# Tuning a helical minibinder against a transposase

The target was an IS116/IS110/IS902 family transposase from Actinomycetes, possibly a single domain of it.

Target sequence: MQLQDNHQQLRTLANHAAPGLQELPGIGPVAAAIIVCAYSQAGRIRSEAAFAALGGVAPIPASSGNTTRHRLSRAGDRQLNRAFDIIVRTRMISDPTTRTYVARRTAEGMTTRETRRCLKRYVCRSVFRHLQAAA

Starting minibinder, 88 residues: DSRRIRILLRLLLFLNEIDKQPKSPEGKKFKSELKSLLKKFKKDPSYSPEVFLAELEDIVKNNPPATKEFQSAYKQFEENVKKELKNQ

Modelled complex:
């Protein structure tokens, strides 16, 4: 069997496509590859809001038709949503800035679920700005 | 070239999804064929993405998924590659 280092190939190719993305906290080769593919496919992503919608991180509307089960539309990217979840989870464990933020929001009475949503929006914005600046 | 990189990334990501499945002789065969295709596409910059898709479709046809859940992963992967090729 020929040894292929998928992890190393993903790291190298993702870094070529989006230099420096993997230096952001919690973003490893798999998450970076998912982000690159979602962002660059067909040139569809023109705004932070569009990228957030694709990753399922847009705020839930206050309208009566909203349910948590339908946050990710048919046009959404399930892998991108997962990648954001993994990044947030990793940062909550190991990133001091994120841990300080979580402690502050908890003291203010915010639920863990609400805090994760805020963190996901922050991650999405940070990633989008990185990709846009590199373009 | 950037389309080419994204196709390589999608194939590598799909190989990771195969690795999450229970080990089987059928899974090893499928992974081996995809790795061979990856190697050919990576090595030759003139290797047509359209020829790549045709070979990919043949590999997938010859390696049917064992479960309905994994069939959905196959379909999503093929659709993503097709989208990269259509430029739309």
């Amino acid at each position: 069997m020929q040894l292929q280092d998928n992890h190393q190939q993903l790291r190298t190719l993702a870094n070529h496509a989006a230099p420096g993305l993997q230096e952001l906290p919690g973003i490893g080769p798999v998450a970076a590859a998912i982000i690159v593919c979602a962002y660059s496919q067909a040139g569809r992503i023109r705004s932070e809001a569009a990228f957030a919608a694709l990753g399922g991180v847009a705020p839930i509307p206050a309208s009566s038709g909203n349910t948590t089960r339908h946050r990710l539309s048919r046009a959404g990217d399930r892998q991108l949503n997962r990648a954001f979840d993994i990044i947030v989870r990793t940062r909550m464990i190991s990133d001091p800035t994120t841990r300080t933020y979580v402690a502050r929001r908890t003291a203010e009475g915010m639920t863990t679920r609400e805090t994760r949503r805020c963190l996901k929006r922050y991650v999405c914005r940070s990633v989008f700005r990185h990709l846009q600046a590199a373009a | 070239d950037s389309r080419r990189i994204r196709i390589l990334l999608r194939l590598l990501l799909f190989l990771n999804e195969i690795d999450k499945q229970p080990k089987s002789p059928e899974g090893k065969k499928f992974k081996s064929e995809l790795k061979s295709l990856l190697k050919k596409f990576k090595k030759d910059p003139s290797y047509s993405p359209e020829v790549f898709l045709a070979e990919l479709e043949d590999i997938v046809k010859n390696n049917p998924p064992a479960t309905k859940e994994f069939q959905s992963a196959y379909k999503q992967f093929e659709e993503n590659v097709k989208k990269e090729l259509k430029n739309q």

Helix 1 of the binder lay across a largely helical site. Target L10, L13, V30, A33, I34, V36 and C37 formed a hydrophobic center, flanked by polar N6 and Q9 on one side and S40 and Q41 on the other. All structures and outcomes here were computed, not measured.

Each mutant was built on and compared with the template, meaning the best design so far.

## Mutant 1: L9Y+R10E+L15D

Binder L9 sat among target L10, L13, A14, A33, V36 and C37. Binder R10 touched target C37 and hydrogen-bonded to Q41, while binder L15 met target N6. Carrying these replacements, the modelled complex appeared far less stable than the template.

No reliable binding pose emerged. A bulky tyrosine in the hydrophobic center, with new acids nearby, may have prevented the helix from seating.

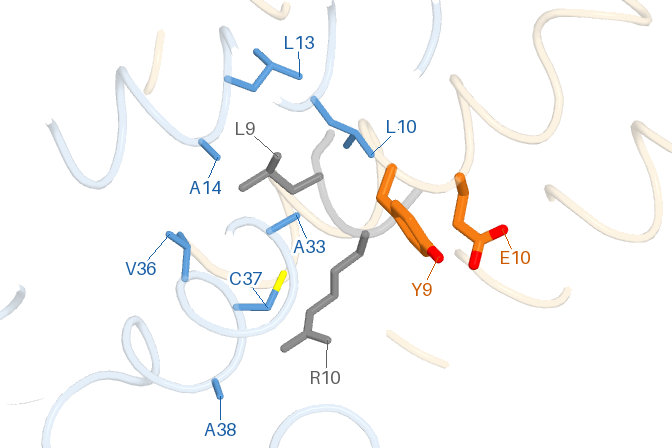
L9Y and R10E, with old side chains gray and new ones orange, beside target L10, L13, A33 and C37 in blue. Here and below, any dashes link polar atoms that lie close in one sampled model; the discussion ignores those that don't recur across predictions.

## Mutant 2: L9I+R10Y+L15I+K83E

The same helix 1 positions changed, along with binder K83, which rested against target Q41. The replacements were predicted to compromise affinity severely.

Binder I9 kept target L13, A33 and C37 but lost L10, A14 and V36, and binder Y10 made no hydrogen bond to target Q41. Isoleucine branches closer to the backbone than leucine and may have filled the center poorly, though its effect was not isolated.

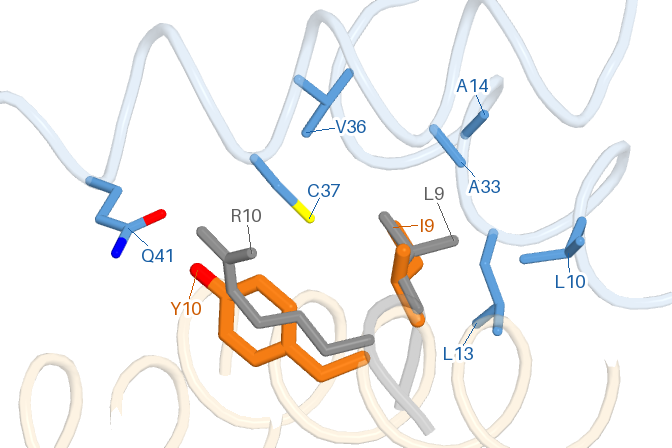
L9I and R10Y with target L10, L13, V36, C37 and Q41.

## Mutant 3: R10Q+L12S+N80L+E84R

Binder L12 lay against target N6, Q9 and L10. Binder R10 bonded to target Q41, which binder N80 and E84 only grazed. The predicted interface after these replacements was much less stable.

Binder S12 hydrogen-bonded to target Q9, and binder R84 to the target backbone at C37 and S40. These bonds apparently could not repay the loss of leucine's bulk and the bond to Q41.

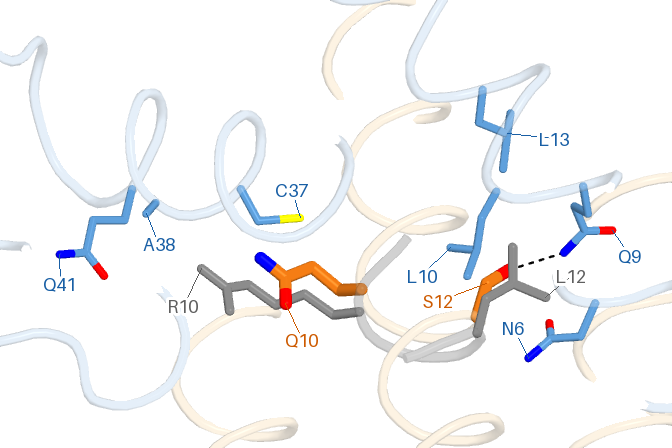
L12S and R10Q with target N6, Q9, L10, C37 and Q41.

## Mutant 4: L9I+L12M+K83I+Q88V

Binder L9 and L12 both touched target L10, binder K83 met target Q41, and the terminal Q88 had no steady partner. With these replacements, the modelled association seemed to deteriorate sharply.

Binder M12 kept the leucine's partners, but I9 again lost target L10, A14 and V36. The repetition strengthened the suspicion that isoleucine had an unsuitable shape there.

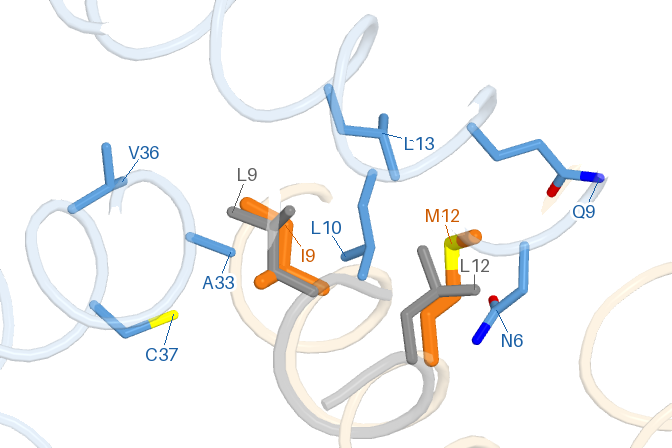
L9I and L12M with target Q9, L10, L13, A33 and C37.

## Mutant 5: R6W+N16A+K39R

Binder R6 lay along target C37 and S40, binder N16 brushed target N6, L10 and V30, and binder K39 made no lasting contact. These replacements yielded a much looser predicted binder.

Binder W6 retained only target S40, while binder I5 and L8 both lost target L13. The rigid indole may have shifted the helix.

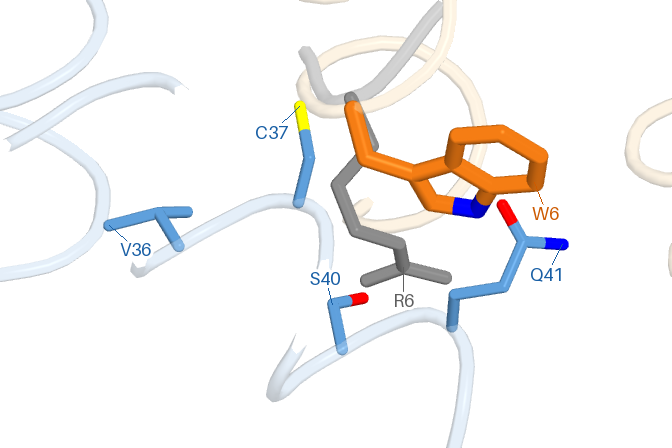
R6W with target V36, C37, S40 and Q41.

## Mutant 6: R10I+E17W+E84K

Binder R10 engaged target C37 and Q41, binder E84 skimmed both, and binder E17 had no steady partner. Together the replacements lowered predicted affinity.

Binder I10 hardly reached target C37 and could not hydrogen-bond to Q41. That loss plausibly outweighed new bonds from binder K84 to target S40 and from binder N16 to target H7.

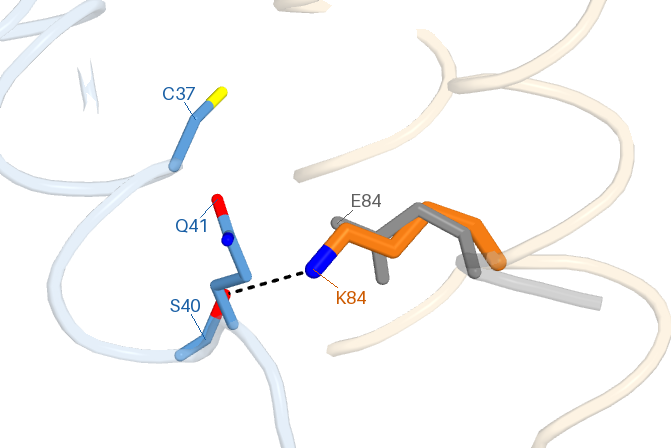
E84K with target C37, S40 and Q41.

## Mutant 7: L8F+L12F+K42I

Binder L8 touched target L13, binder L12 covered target N6, Q9 and L10, and binder K42 hydrogen-bonded to target Q9. Carrying these replacements, the computed complex appeared less stable than the template.

Binder F12 added target L13 to its partners, but F8 nearly lost that residue, and I42 gave up the bond to target Q9. Extra aromatic surface seemed a poor exchange for those contacts.

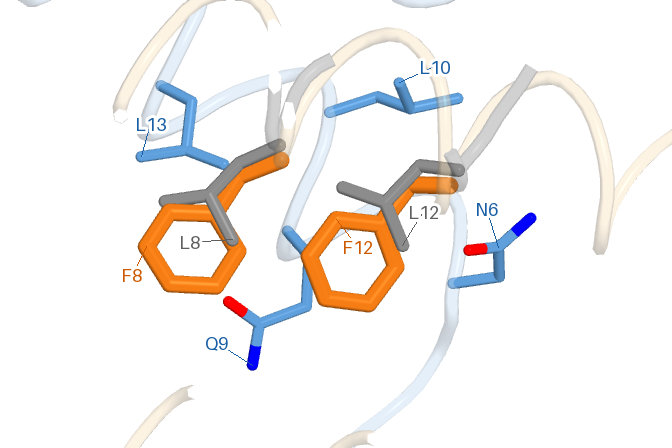
L12F and L8F with target N6, Q9, L10 and L13.

## Mutant 8: L8K+R10Y+D19L+E57Q

Binder L8 touched target L13, and binder R10 met target C37 and Q41. Neither D19 nor E57 of the binder had a steady partner. The replacements were predicted to boost affinity, and this mutant became the template.

Binder L19 now nestled against target Q2, L3 and N6, while K8 and Y10 preserved their predecessors' contacts, including the bond to target Q41. Binder N16 bonded to target H7 and binder Q76 reached target Q79, although L9 and L12 of the binder lost some packing. Extending the nonpolar face to position 19 was a likely benefit, but no mutant tested it alone.

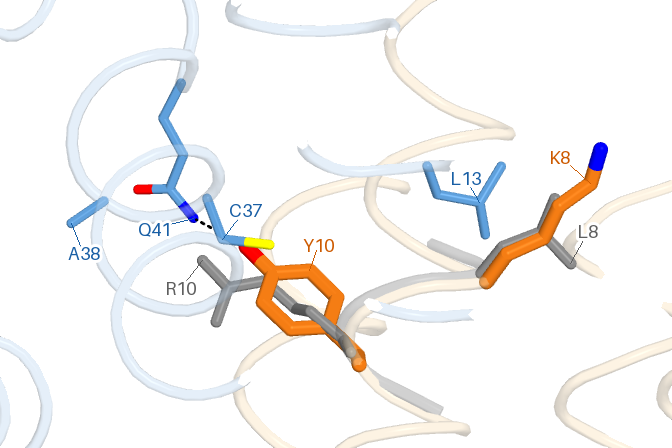
R10Y and L8K with target L13, C37, A38 and Q41.

## Mutant 9: L9M+L19N+K35Q+E84H

Binder L9 touched target L13, V36 and C37, and binder L19 covered target Q2, L3 and N6. Binder K35 and E84 grazed target Q2 and Q41, respectively. The modelled interface after these replacements was far less stable.

Binder M9 gained target L10 and A33, but N19 kept only a faint touch on target L3. Losing the leucine at 19 offered one explanation, and methionine's flexibility may also have carried a cost.

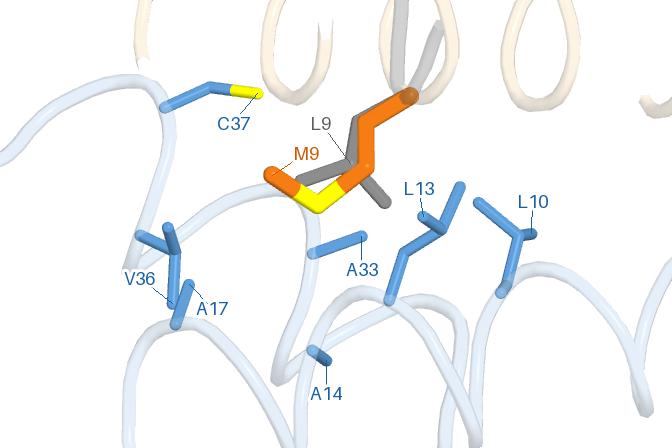
L9M with target L10, L13, A33, V36 and C37.

## Mutant 10: K8E+L12A+Q88G

Binder K8 leaned on target L13, binder L12 on target Q9 and L10, and binder Q88 had no lasting contact. With these replacements, the predicted association deteriorated greatly.

Binder E8 still touched target L13, but A12 lost target Q9, and binder R6 and L19 each lost packing. As with serine, a small residue at 12 probably left the interface underfilled.

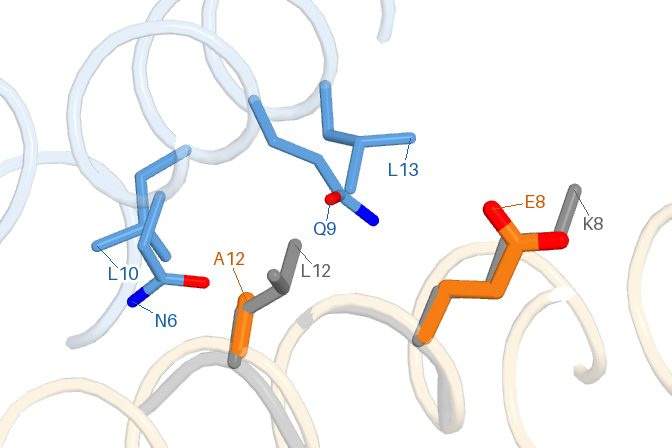
L12A and K8E with target N6, Q9, L10 and L13.

## Mutant 11: S2M+Y47M+K83E

Binder S2 and Y47 had no steady partners, and binder K83 now only brushed target Q41. These replacements yielded a tighter predicted binder, which became the template.

Binder M2 lightly touched target A17, V36 and S40, and binder L9 regained target A33. Neither M47 nor E83 held a target contact. These small changes did not clearly explain the gain.

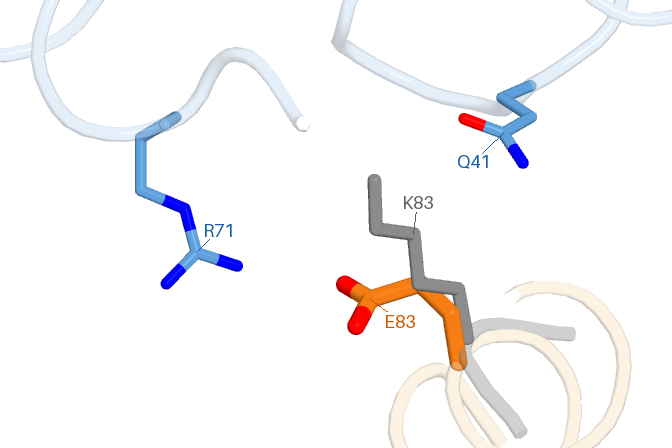
K83E with target Q41 and R71.

## Mutant 12: L12N+N16R+E17S+K20E

Binder L12 lay against target Q9 and L10, binder N16 bonded to target H7, and binder K20 touched target L3. Binder E17 had no steady partner. Together the replacements lowered predicted affinity steeply.

Binder N12 and R16 both hydrogen-bonded to target N6, but the H7 bond vanished and binder R6 lost much of its hold around target S40. Placing polar groups against target L10 and V30 probably cost more in shed water than the new bonds returned.

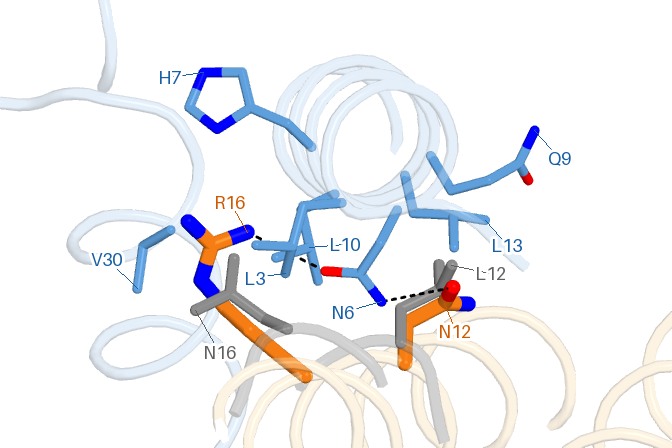
L12N and N16R with target L3, N6, H7, L10 and V30.

## Mutant 13: F30L+S48T+Q76D+E84D

Binder Q76 rested on target A75 and Q79, and binder E84 skimmed target Q41. Binder F30 and S48 lacked steady target contacts. Carrying these replacements, the modelled complex appeared about as stable as the template, which was retained.

Binder D76 lost target Q79 but formed a salt bridge with R78, and helix 4 gained contacts at target S73 and R74. Such peripheral polar interactions compete with water, which may explain the lack of benefit.

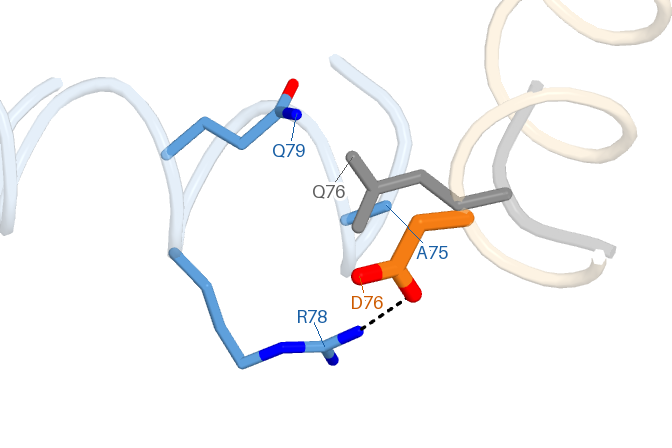
Q76D with target A75, R78 and Q79.

## Mutant 14: R6W+L15M+L38Y

Binder R6 lay along target C37, S40 and Q41, hydrogen-bonding to the side chain and backbone of S40. Binder L15 and L38 grazed target N6 and Q9, respectively. The replacements were predicted to compromise affinity.

Binder W6 touched target A17, V36 and S40 without those bonds, and binder L9 lost target A33 and V36. Although binder Y38 bonded to target Q9, tryptophan again seemed to disturb the neighboring packing.

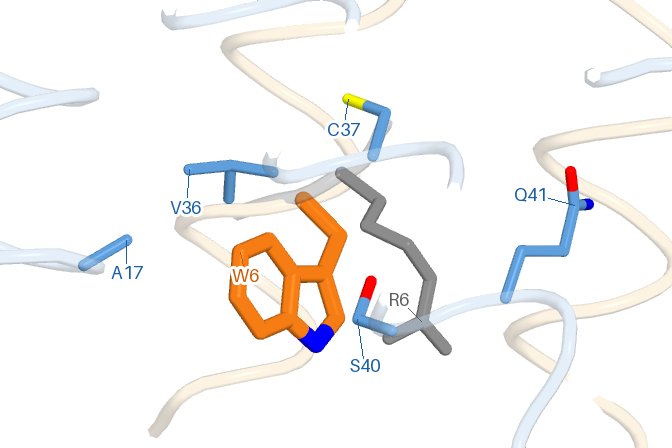
R6W with target A17, V36, C37, S40 and Q41.

## Mutant 15: L13I+N16L+K31R+L38M

Binder L13 sat among target L10, V30, A33 and I34, and binder N16 bonded to target H7. Binder K31 and L38 brushed target Q2 and Q9, respectively. The computed interface after these replacements was much less stable.

Binder I13 kept only target A33, L16 could not bond to target H7, and L19 lost target Q2 and L3. As at binder position 9, isoleucine probably lacked leucine's reach.

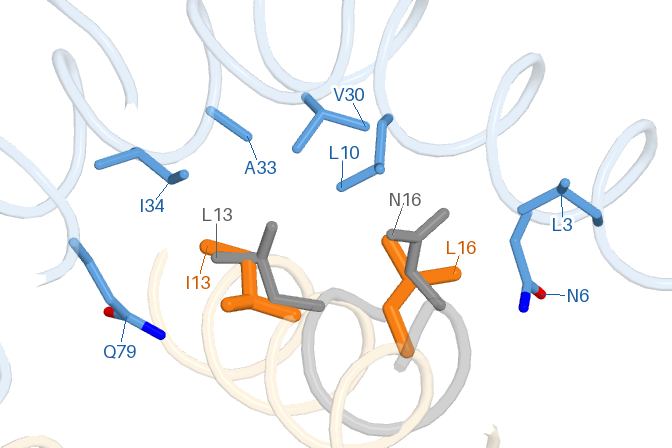
L13I and N16L with target N6, L10, V30, A33 and I34.

## Mutant 16: L56I+S72E+Q76D

Of these binder residues, only Q76 had steady partners, target A75 and Q79. With the replacements, the predicted association seemed to hold, and the template stayed unchanged.

Binder D76 again paired with target R78, while binder N80 hydrogen-bonded to target S73 and Q79. Exchanging contacts at this edge appeared to be an even trade once more.

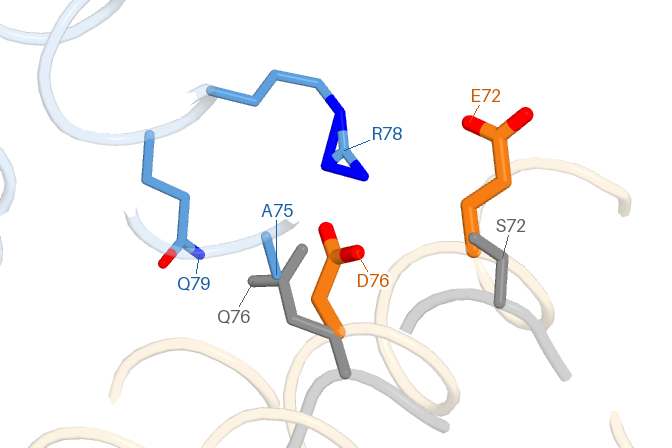
Q76D and S72E with target A75, R78 and Q79.

## The best design and what the target favored

Mutant 11 was the best design, carrying S2M+L8K+R10Y+D19L+Y47M+E57Q+K83E. Its interface was modelled with confidence, and its predicted binding was far better than that of the start.

Final sequence: DMRRIRIKLYLLLFLNEILKQPKSPEGKKFKSELKSLLKKFKKDPSMSPEVFLAELQDIVKNNPPATKEFQSAYKQFEENVKEELKNQ

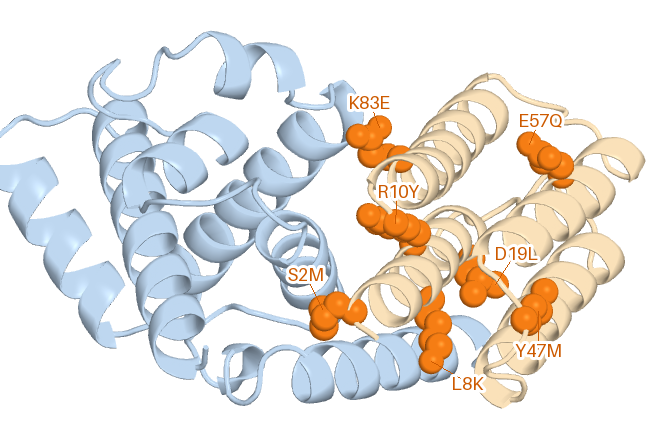
The final complex, with the target pale blue, the binder pale orange and side chains that differ from the start as orange spheres.

Because replacements always came in groups, preferences at single positions remained inferences. The predictions favored a stripe of leucines along binder helix 1: L9 and L13 in the hydrophobic center, L12 against target Q9 and L10, and L19 against target Q2, L3 and N6.

Around that stripe they favored hydrogen-bonding side chains, with binder R6, Y10, N16 and K42 meeting target S40, Q41, H7 and Q9, respectively. Binder position 8 accepted lysine, and position 76 accepted glutamine or aspartate, although a salt bridge to target R78 brought no evident gain.

The predictions argued against isoleucine at binder positions 9 and 13, small or polar residues at 12, tryptophan at 6, and short polar residues at 19. Every mutant that replaced a leucine of the stripe fared worse, even when the newcomer was hydrophobic, so the site appeared to select for shape as well as nonpolar character.